Researcher: The target is photosystem II lipoprotein Psb27, from the CS clade: MASLKISRPVARRLSVVASAQPQASSSRREVLGASVAAFSLLLSSSPAHAIFGFGDDEQLFNVYSSETTDILGKVKVTLSLDKDDPAKEDSVKSLRKDINQWVAKYRREPKVAGKPSFGNTYSALNALAGHFNSFGATAPIPKKRMDRLQKELDDATSLLSRNR

The starting minibinder is: HLSEEELERKLDRLDELYLEYLYDALEAKEDYQTAHVLAEPRIPSKKELAARLAEIKRKYMRDMRAVFEEYMRKVGAVL

The predicted pose of the binder on its target:
Amino acid sequence: MASLKISRPVARRLSVVASAQPQASSSRREVLGASVAAFSLLLSSSPAHAIFGFGDDEQLFNVYSSETTDILGKVKVTLSLDKDDPAKEDSVKSLRKDINQWVAKYRREPKVAGKPSFGNTYSALNALAGHFNSFGATAPIPKKRMDRLQKELDDATSLLSRNR
Amino acid sequence: HLSEEELERKLDRLDELYLEYLYDALEAKEDYQTAHVLAEPRIPSKKELAARLAEIKRKYMRDMRAVFEEYMRKVGAVL
Repeated sequence: MASLKISRPVARRLSVVASAQPQASSSRREVLGASVAAFSLLLSSSPAHAIFGFGDDEQLFNVYSSETTDILGKVKVTLSLDKDDPAKEDSVKSLRKDINQWVAKYRREPKVAGKPSFGNTYSALNALAGHFNSFGATAPIPKKRMDRLQKELDDATSLLSRNR
Repeated sequence: HLSEEELERKLDRLDELYLEYLYDALEAKEDYQTAHVLAEPRIPSKKELAARLAEIKRKYMRDMRAVFEEYMRKVGAVL
């Protein structure tokens, strides 16, 4: 898998850069202003602005970690079902919906999209969606493709356990 | 014996090669999409993707030709 090996080193460099950037990108003040402005309009008699946006990051990362762990678990369950299992098609249908929702939610979230766990998860989920879209819910995943998928899922799980 | 069983084995091998080609092409497209989504430091161009797909196709054509040539050699050895 020459393309996989090439992609991994680049993803690791992005991981290092991403781990440094959320605090440095204080240019998020326009986004903070929009969210806090709605809240501040209710509390506009208060001149304090020390609470702008900082608590939201920790909640974002906690929700991200939980939802990503959940979808990685759903992948494992769906892949464990035999192709003749009557639940297979419904499980794949549910997983495809969850993949679409996860990608839509986190692809445009800069503080999450820079995490290496996001990169490994996105690559694995995109490959699964591509397989199901191209070959159907019950078509077996070839060993070479399954090996790459398993490595990406394992790396993502490990990174998430380290809050990365 | 050589005609029917050997032909079936070669047709099966050709089907395997075609599926490998389809999966390799799909993977190249997925890697291209992933590089753009992850904003990797070097994002391949459409021209680079096309070159990679052409390389994958050339490998498939070579492998397919090798299967055909092996079959023809075996048929020739019997005749």

Modeller: Every structure and effect here comes from a prediction model, with nothing measured in a lab.

Researcher: Is the binder edit Val37Phe bad news for predicted binding?

Modeller: Yes, it's bad news. Val37 rests against target Arg107 and Tyr122, but the variant cannot be placed reliably, leaving the cause unclear. The starting design stays the parent, our best so far.

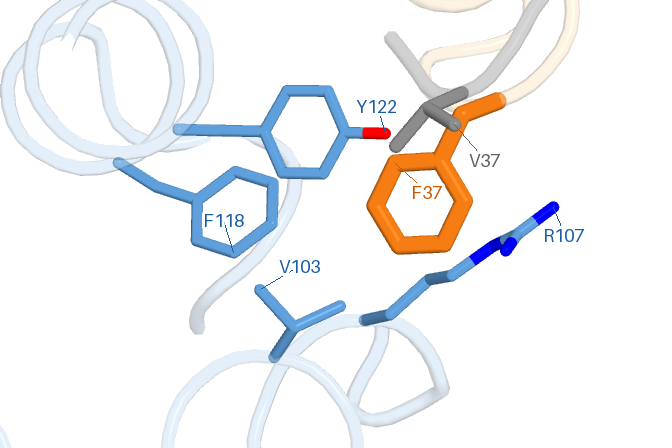
Val37Phe is overlaid on the parent's pose near target Arg107 and Tyr122, with the old side chain gray, the new one orange and target residues blue. In every panel, a dashed line is a polar contact in that particular model; only those that persist from model to model count as bonds in the text.

Researcher: Does Leu26Ile make this a better binder in the model?

Modeller: No, a worse one. Leu26 lies against target Arg145. Isoleucine is just as hydrophobic, but yields no dependable complex to explain the loss.

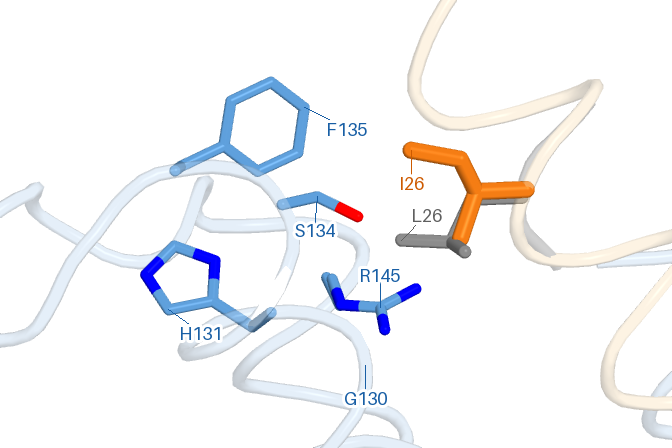
Leu26Ile is overlaid on the parent's pose near target Phe135 and Arg145.

Researcher: How does predicted binding shift, if at all, with Tyr23Lys?

Modeller: It shifts downward. Tyr23 hydrogen-bonds to target His131 and also meets Phe135, Pro142 and Arg145. The variant's placement is uncertain, but lysine plausibly lacks the broad face this patch suits.

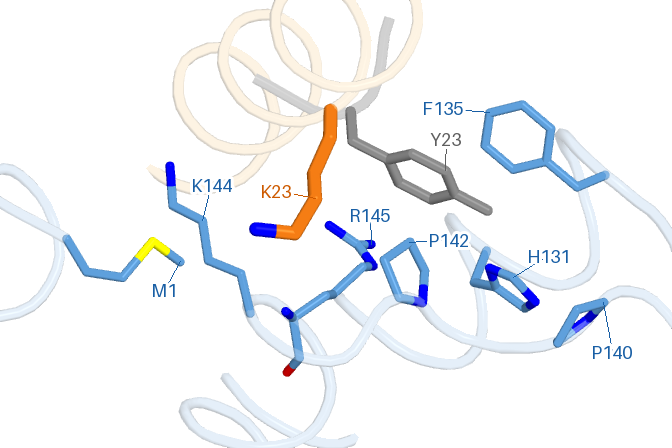
Tyr23Lys is overlaid on the parent's pose near target His131, Phe135 and Arg145.

Researcher: Is Pro41Ile bad news for modelled binding?

Modeller: Yes, it is. Pro41 has no lasting target contact and the variant has no trustworthy placement, so contacts offer no explanation.

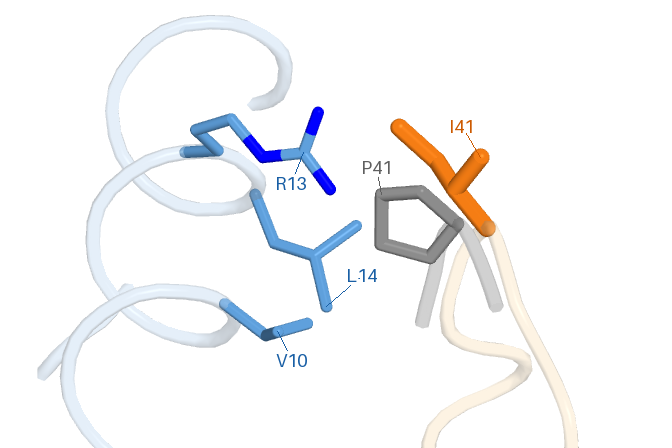
Pro41Ile is overlaid on the parent's pose near target Val10, Arg13 and Leu14.

Researcher: Does Glu30Thr/Pro41Ile/Lys57Tyr make a better predicted binder?

Modeller: Yes, a far better one, and it becomes the parent. The binder repositions. Thr30 stays against target Ala127, trading glutamate's salt bridge with Arg145 for a hydrogen bond to Asn126 involving the backbone. Two previously unengaged positions join in: Ile41 meets target Ala113 and Phe118, and Tyr57 meets target Arg28.

Binder Tyr23 swaps its hydrogen bond from target His131 to the Pro140 backbone, while binder Leu26 and Thr34 gain target Phe135 and Ser123, respectively. Broader packing may explain the gain, but no single edit can take credit, and Pro41Ile alone ranks worse.

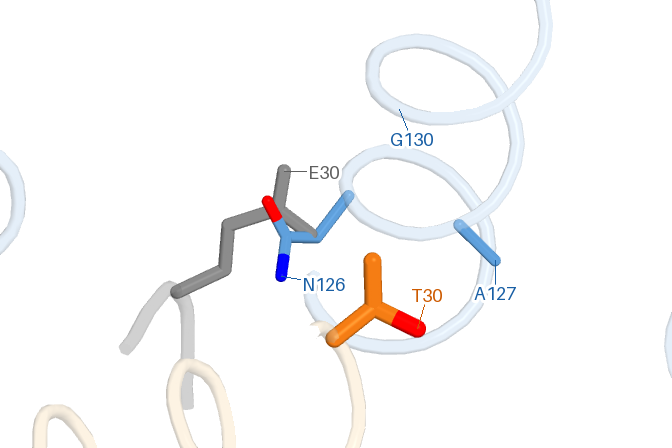
Glu30Thr is shown near target Asn126 and Ala127, with the old binder overlaid on the new pose.

Researcher: Which way does modelled binding move, if at all, with Tyr71Lys?

Modeller: Sharply downward, with no reliable placement. Tyr71, on the binder's second helix, has no lasting target contact. Its ring might support the binder's own fold, though that is a guess.

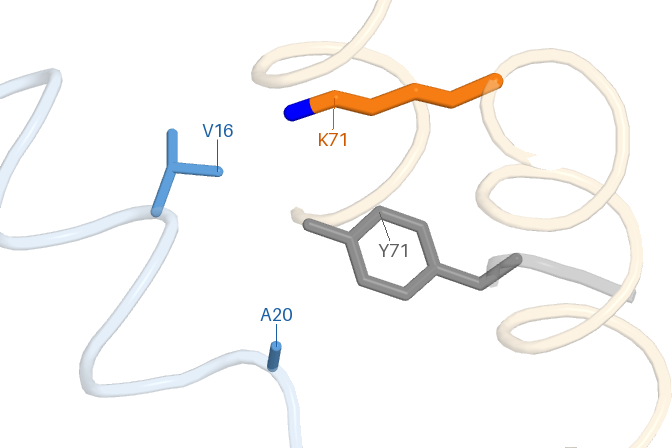
Tyr71Lys is overlaid on the parent's pose near target Val16 and Ala20.

Researcher: Is Leu22Ser/Glu27Gln/Thr30Glu bad news for predicted binding?

Modeller: Yes, it's bad news. Small, polar Ser22 loses leucine's contact with target Phe135. Neutral Gln27 replaces salt bridges to target Arg145 and Arg148 with a hydrogen bond and packing, respectively. Glu30 regains target Arg145 but gives up the Asn126 bond.

As the binder moves, its Asp24 pairs with target Lys144, while its Leu26 and Glu40 lose target Gly130 and Arg107. The new salt bridges apparently don't cover the losses, though the edits can't be separated.

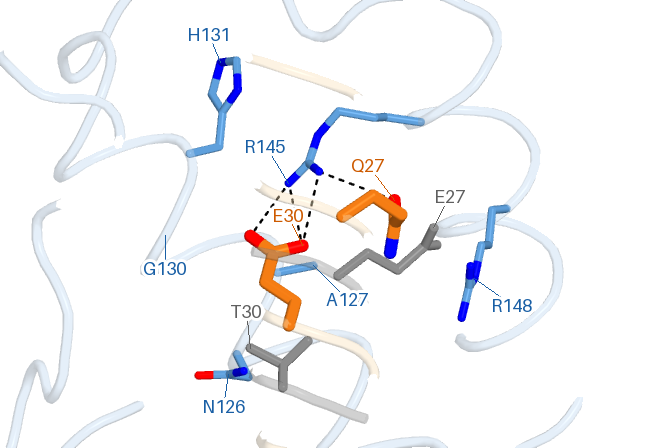
Thr30Glu and Glu27Gln are shown near target Asn126, Arg145 and Arg148.

Researcher: Does Glu27Ile/Asp31Met/Met64Asn make a better binder in the model?

Modeller: No, a far worse one, with no credible complex. In the parent, Glu27 pairs with target Arg145 and Arg148, Asp31 also pairs with Arg148, and Met64 only grazes target Pro22. Removing both negative charges beside those arginines is a likely cause, though Met64Asn may contribute.

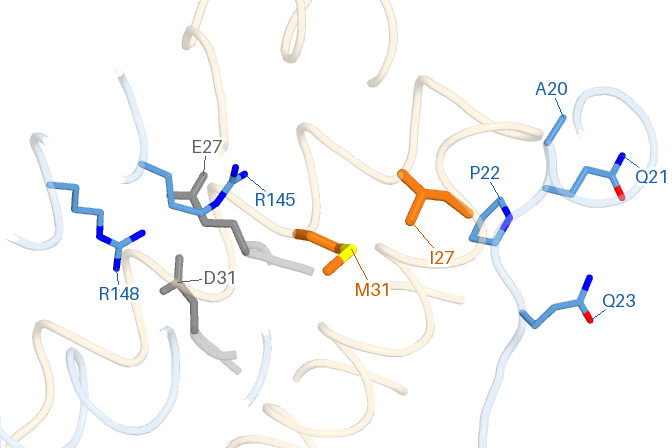
Glu27Ile and Asp31Met are overlaid on the parent's pose near target Arg145 and Arg148.

Researcher: How does predicted binding respond to Arg42Gln?

Modeller: It falls. Arg42 lies against target Gly114 and hydrogen-bonds to the Lys115 backbone, whereas the shorter glutamine only brushes Ala113 and Gly114. The binder shifts, and its Thr30 loses the bond to target Asn126. Arginine's reach probably matters here.

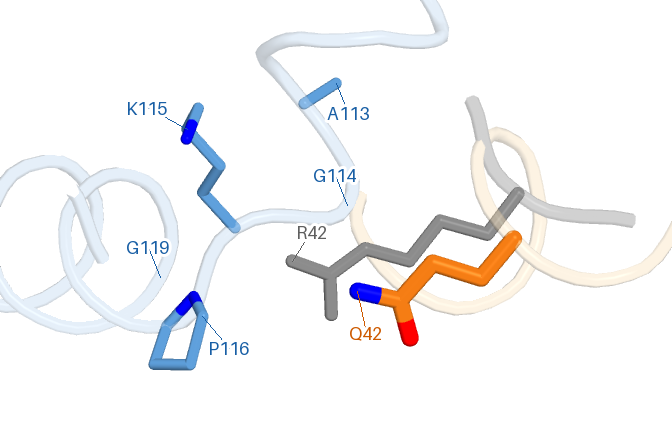
Arg42Gln is shown near target Ala113, Gly114 and Lys115.

Researcher: Is Tyr21Phe/Val37Tyr/Ile41Tyr bad news for modelled binding?

Modeller: Yes, very bad news, and the placement becomes uncertain. Tyr21 only skims target residues 20 to 22, but Val37 sits against target Arg107 and Tyr122, and Ile41 against Ala113 and Phe118. Two tyrosines a helical turn apart might crowd that surface, but neither is tested alone.

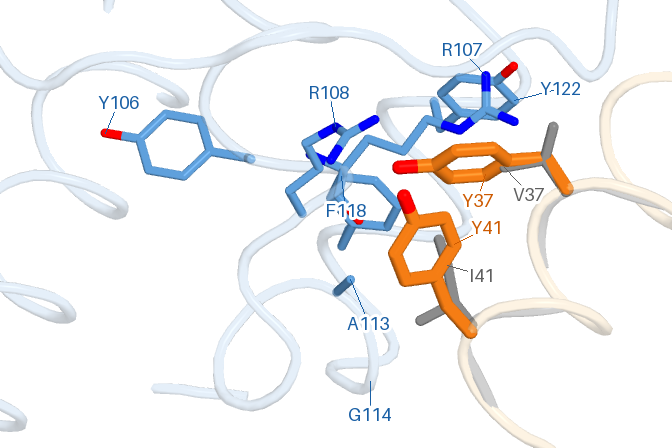
Ile41Tyr and Val37Tyr are overlaid on the parent's pose near target Arg107, Phe118 and Tyr122.

Researcher: Does Val37Phe make the current parent a better predicted binder?

Modeller: Yes, it does, and this is the new parent. Phe37 keeps valine's contacts with target Arg107 and Tyr122 and extends to Val103 and Phe118, a largely nonpolar patch that suits a ring. With the binder resettled, its Glu8 and Leu11 reach target Arg8 and its Leu26 reaches target Ser134, while its Glu40 loses target Arg107.

The same edit hurts in the first step, so its value depends on context. Glu30Thr/Pro41Ile/Lys57Tyr may set up a pose that accommodates the ring.

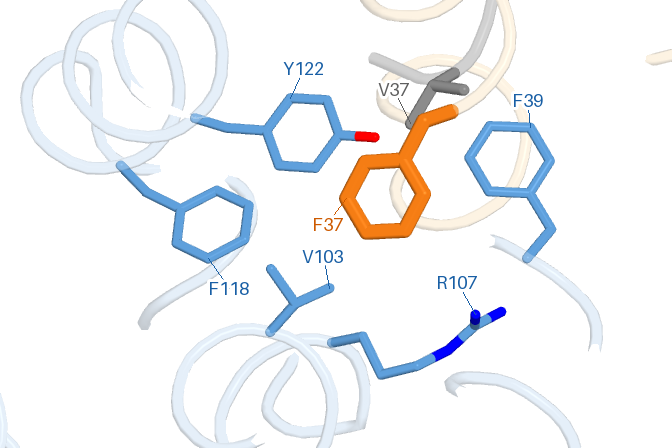
Val37Phe is shown near target Val103, Arg107, Phe118 and Tyr122.

Researcher: How does modelled binding shift, if at all, with Glu8Gly/Lys29Val/Thr34Asp?

Modeller: Steeply downward, with no dependable placement. In the parent, Glu8 pairs with target Arg8, Lys29 has no lasting contact, and Thr34 nestles against target Tyr122 and Ser123 while hydrogen-bonding to Asn126. A charge may be unwelcome in that snug spot, and all three replacements tend to weaken helices, so the blame can't be assigned.

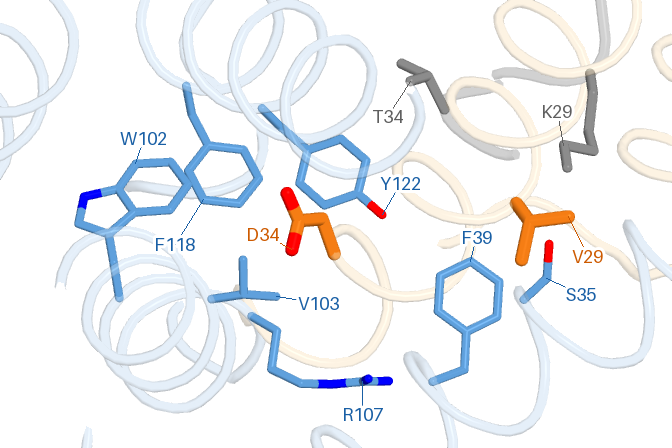
Thr34Asp and Lys29Val are overlaid on the parent's pose, with target Phe118 and Tyr122 among the residues drawn.

Researcher: Is Leu11Gln/Leu26Val/Phe68Met bad news for predicted binding?

Modeller: No, neither good nor bad, so the parent stays. Gln11 loses target Arg8, and the smaller Val26 keeps target Ser134 and Phe135 but loses Gly130 and His131. Position 68 has no lasting contact either way. Binder Glu8 loses target Arg8 too. Target Arg145 leaves binder Tyr23 but gains contacts with binder Glu27 and Thr30, which may compensate.

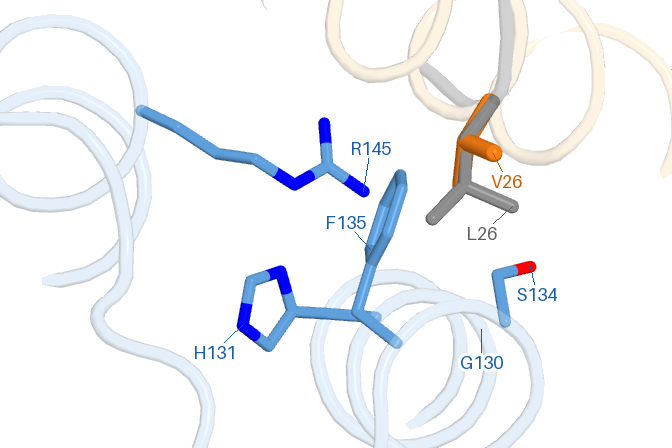
Leu26Val is shown near target His131, Ser134 and Phe135, with the old binder overlaid on the new pose.

Researcher: Does Leu7Phe make a better binder in the model?

Modeller: No, it's about the same. Neither side chain holds a target contact. The binder moves, and its Glu8 and Leu11 release target Arg8, suggesting those contacts count for little.

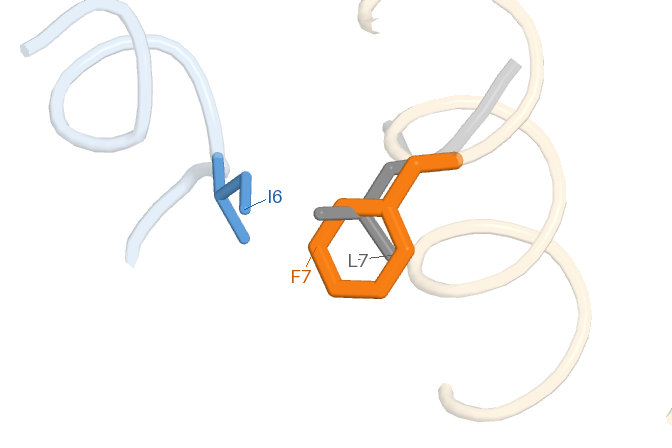
Leu7Phe is shown near target Ile6, with the old binder overlaid on the new pose.

Researcher: What happens to predicted binding with Ile41Lys?

Modeller: It drops sharply. Ile41 lies against target Ala113 and Phe118. Lysine keeps Ala113 but loses Phe118, and although it meets target Arg107 and hydrogen-bonds to its backbone, it brings like charges close together. Repulsion and lost hydrophobic contact probably both cost. The binder also shifts, losing target Arg8 and the contact between its Tyr23 and target Arg145.

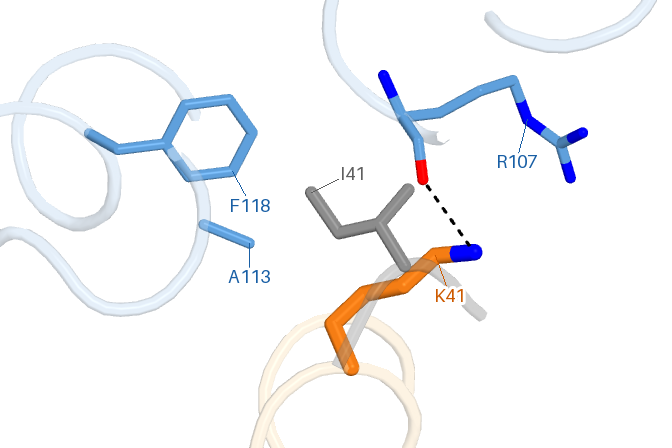
Ile41Lys is shown near target Arg107, Ala113 and Phe118.

Researcher: Is Tyr60Phe bad news for modelled binding?

Modeller: No, it makes little difference. Neither ring on the second helix stays in touch with the target, so the hydroxyl seems dispensable. Binder Glu8 again loses target Arg8 as the pose adjusts.

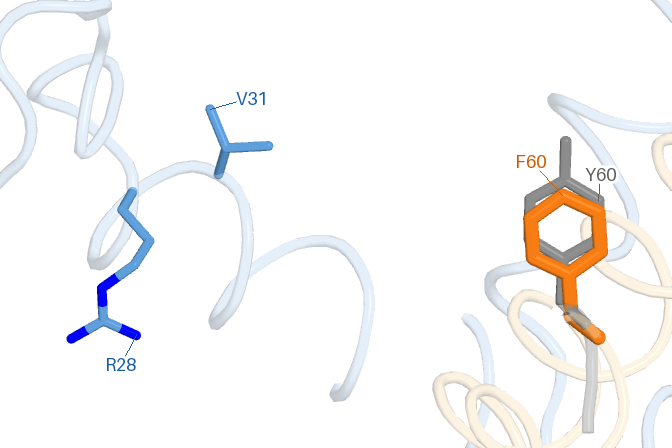
Tyr60Phe is shown near target Arg28 and Val31.

Researcher: Does Asp31Glu/Tyr32Asn/Ile41Leu make a better predicted binder?

Modeller: No, a far worse one, which cannot be placed with confidence. In the parent, Asp31 pairs with target Arg148, Ile41 meets target Ala113 and Phe118, and Tyr32 has no lasting contact. The edits at 31 and 41 preserve chemistry, so shape may matter there, or Tyr32 may support the fold. The contacts don't settle it.

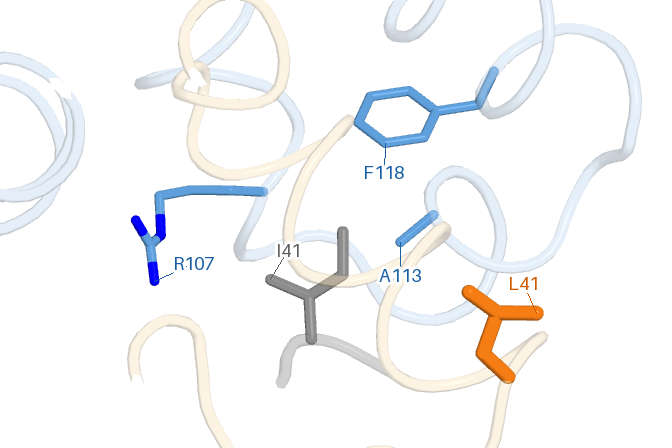
Ile41Leu is overlaid on the parent's pose near target Arg107, Ala113 and Phe118.

Researcher: How does predicted binding shift, if at all, with Leu11Phe?

Modeller: It doesn't shift appreciably. Phe11 loses leucine's contact with target Arg8, and binder Glu8 loses its salt bridge there as the binder moves. That contact again looks peripheral.

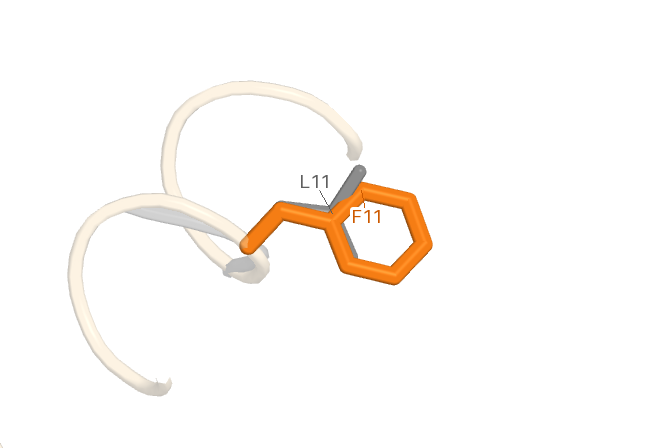
Leu11Phe is shown with the old binder overlaid on the new pose and no target residue close enough to draw.

Researcher: Which design is best overall?

Modeller: The one carrying Glu30Thr/Val37Phe/Pro41Ile/Lys57Tyr, which ranks far above the start and has a confidently predicted interface: HLSEEELERKLDRLDELYLEYLYDALEAKTDYQTAHFLAEIRIPSKKELAARLAEIYRKYMRDMRAVFEEYMRKVGAVL

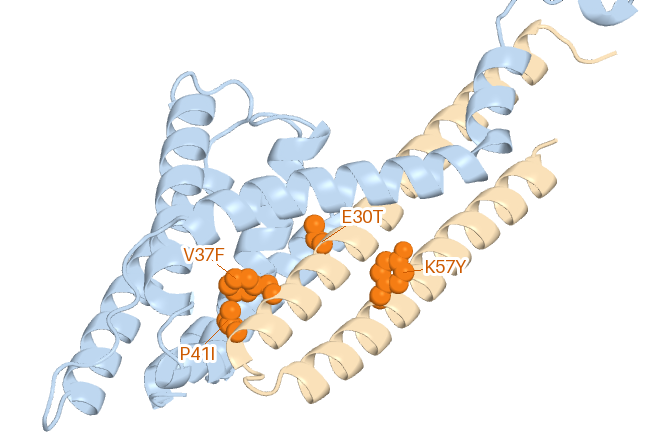
The final complex shows the target in pale blue, the binder in pale orange and the side chains that differ from the start as orange spheres.

Researcher: What does this target want from a binder?

Modeller: The predictions favor an interface carried by the binder's first helix. At one end, they favor aromatic Tyr23 and hydrophobic residues at 22 and 26 around target Phe135, with acidic Glu27 and Asp31 facing target Arg148. In the middle, they favor uncharged polar Thr30, Gln33 and Thr34, hydrogen-bonding with target Asn126. At the other end, they favor hydrophobic Phe37, Leu38 and Ile41 around target Phe118, and long Arg42 reaching the backbone of target Ala113 and Lys115. Support for several of these comes only from contacts or combined edits, and Phe37 helps only in the improved parent.

The predictions disfavor lysine at 23 or 41, isoleucine at 26, glutamine at 42 and the combinations that remove the acids facing target Arg148. Binder positions 7, 11 and 60 tolerate the edits tried, but Tyr71Lys warns against assuming that a residue without target contacts is free to change.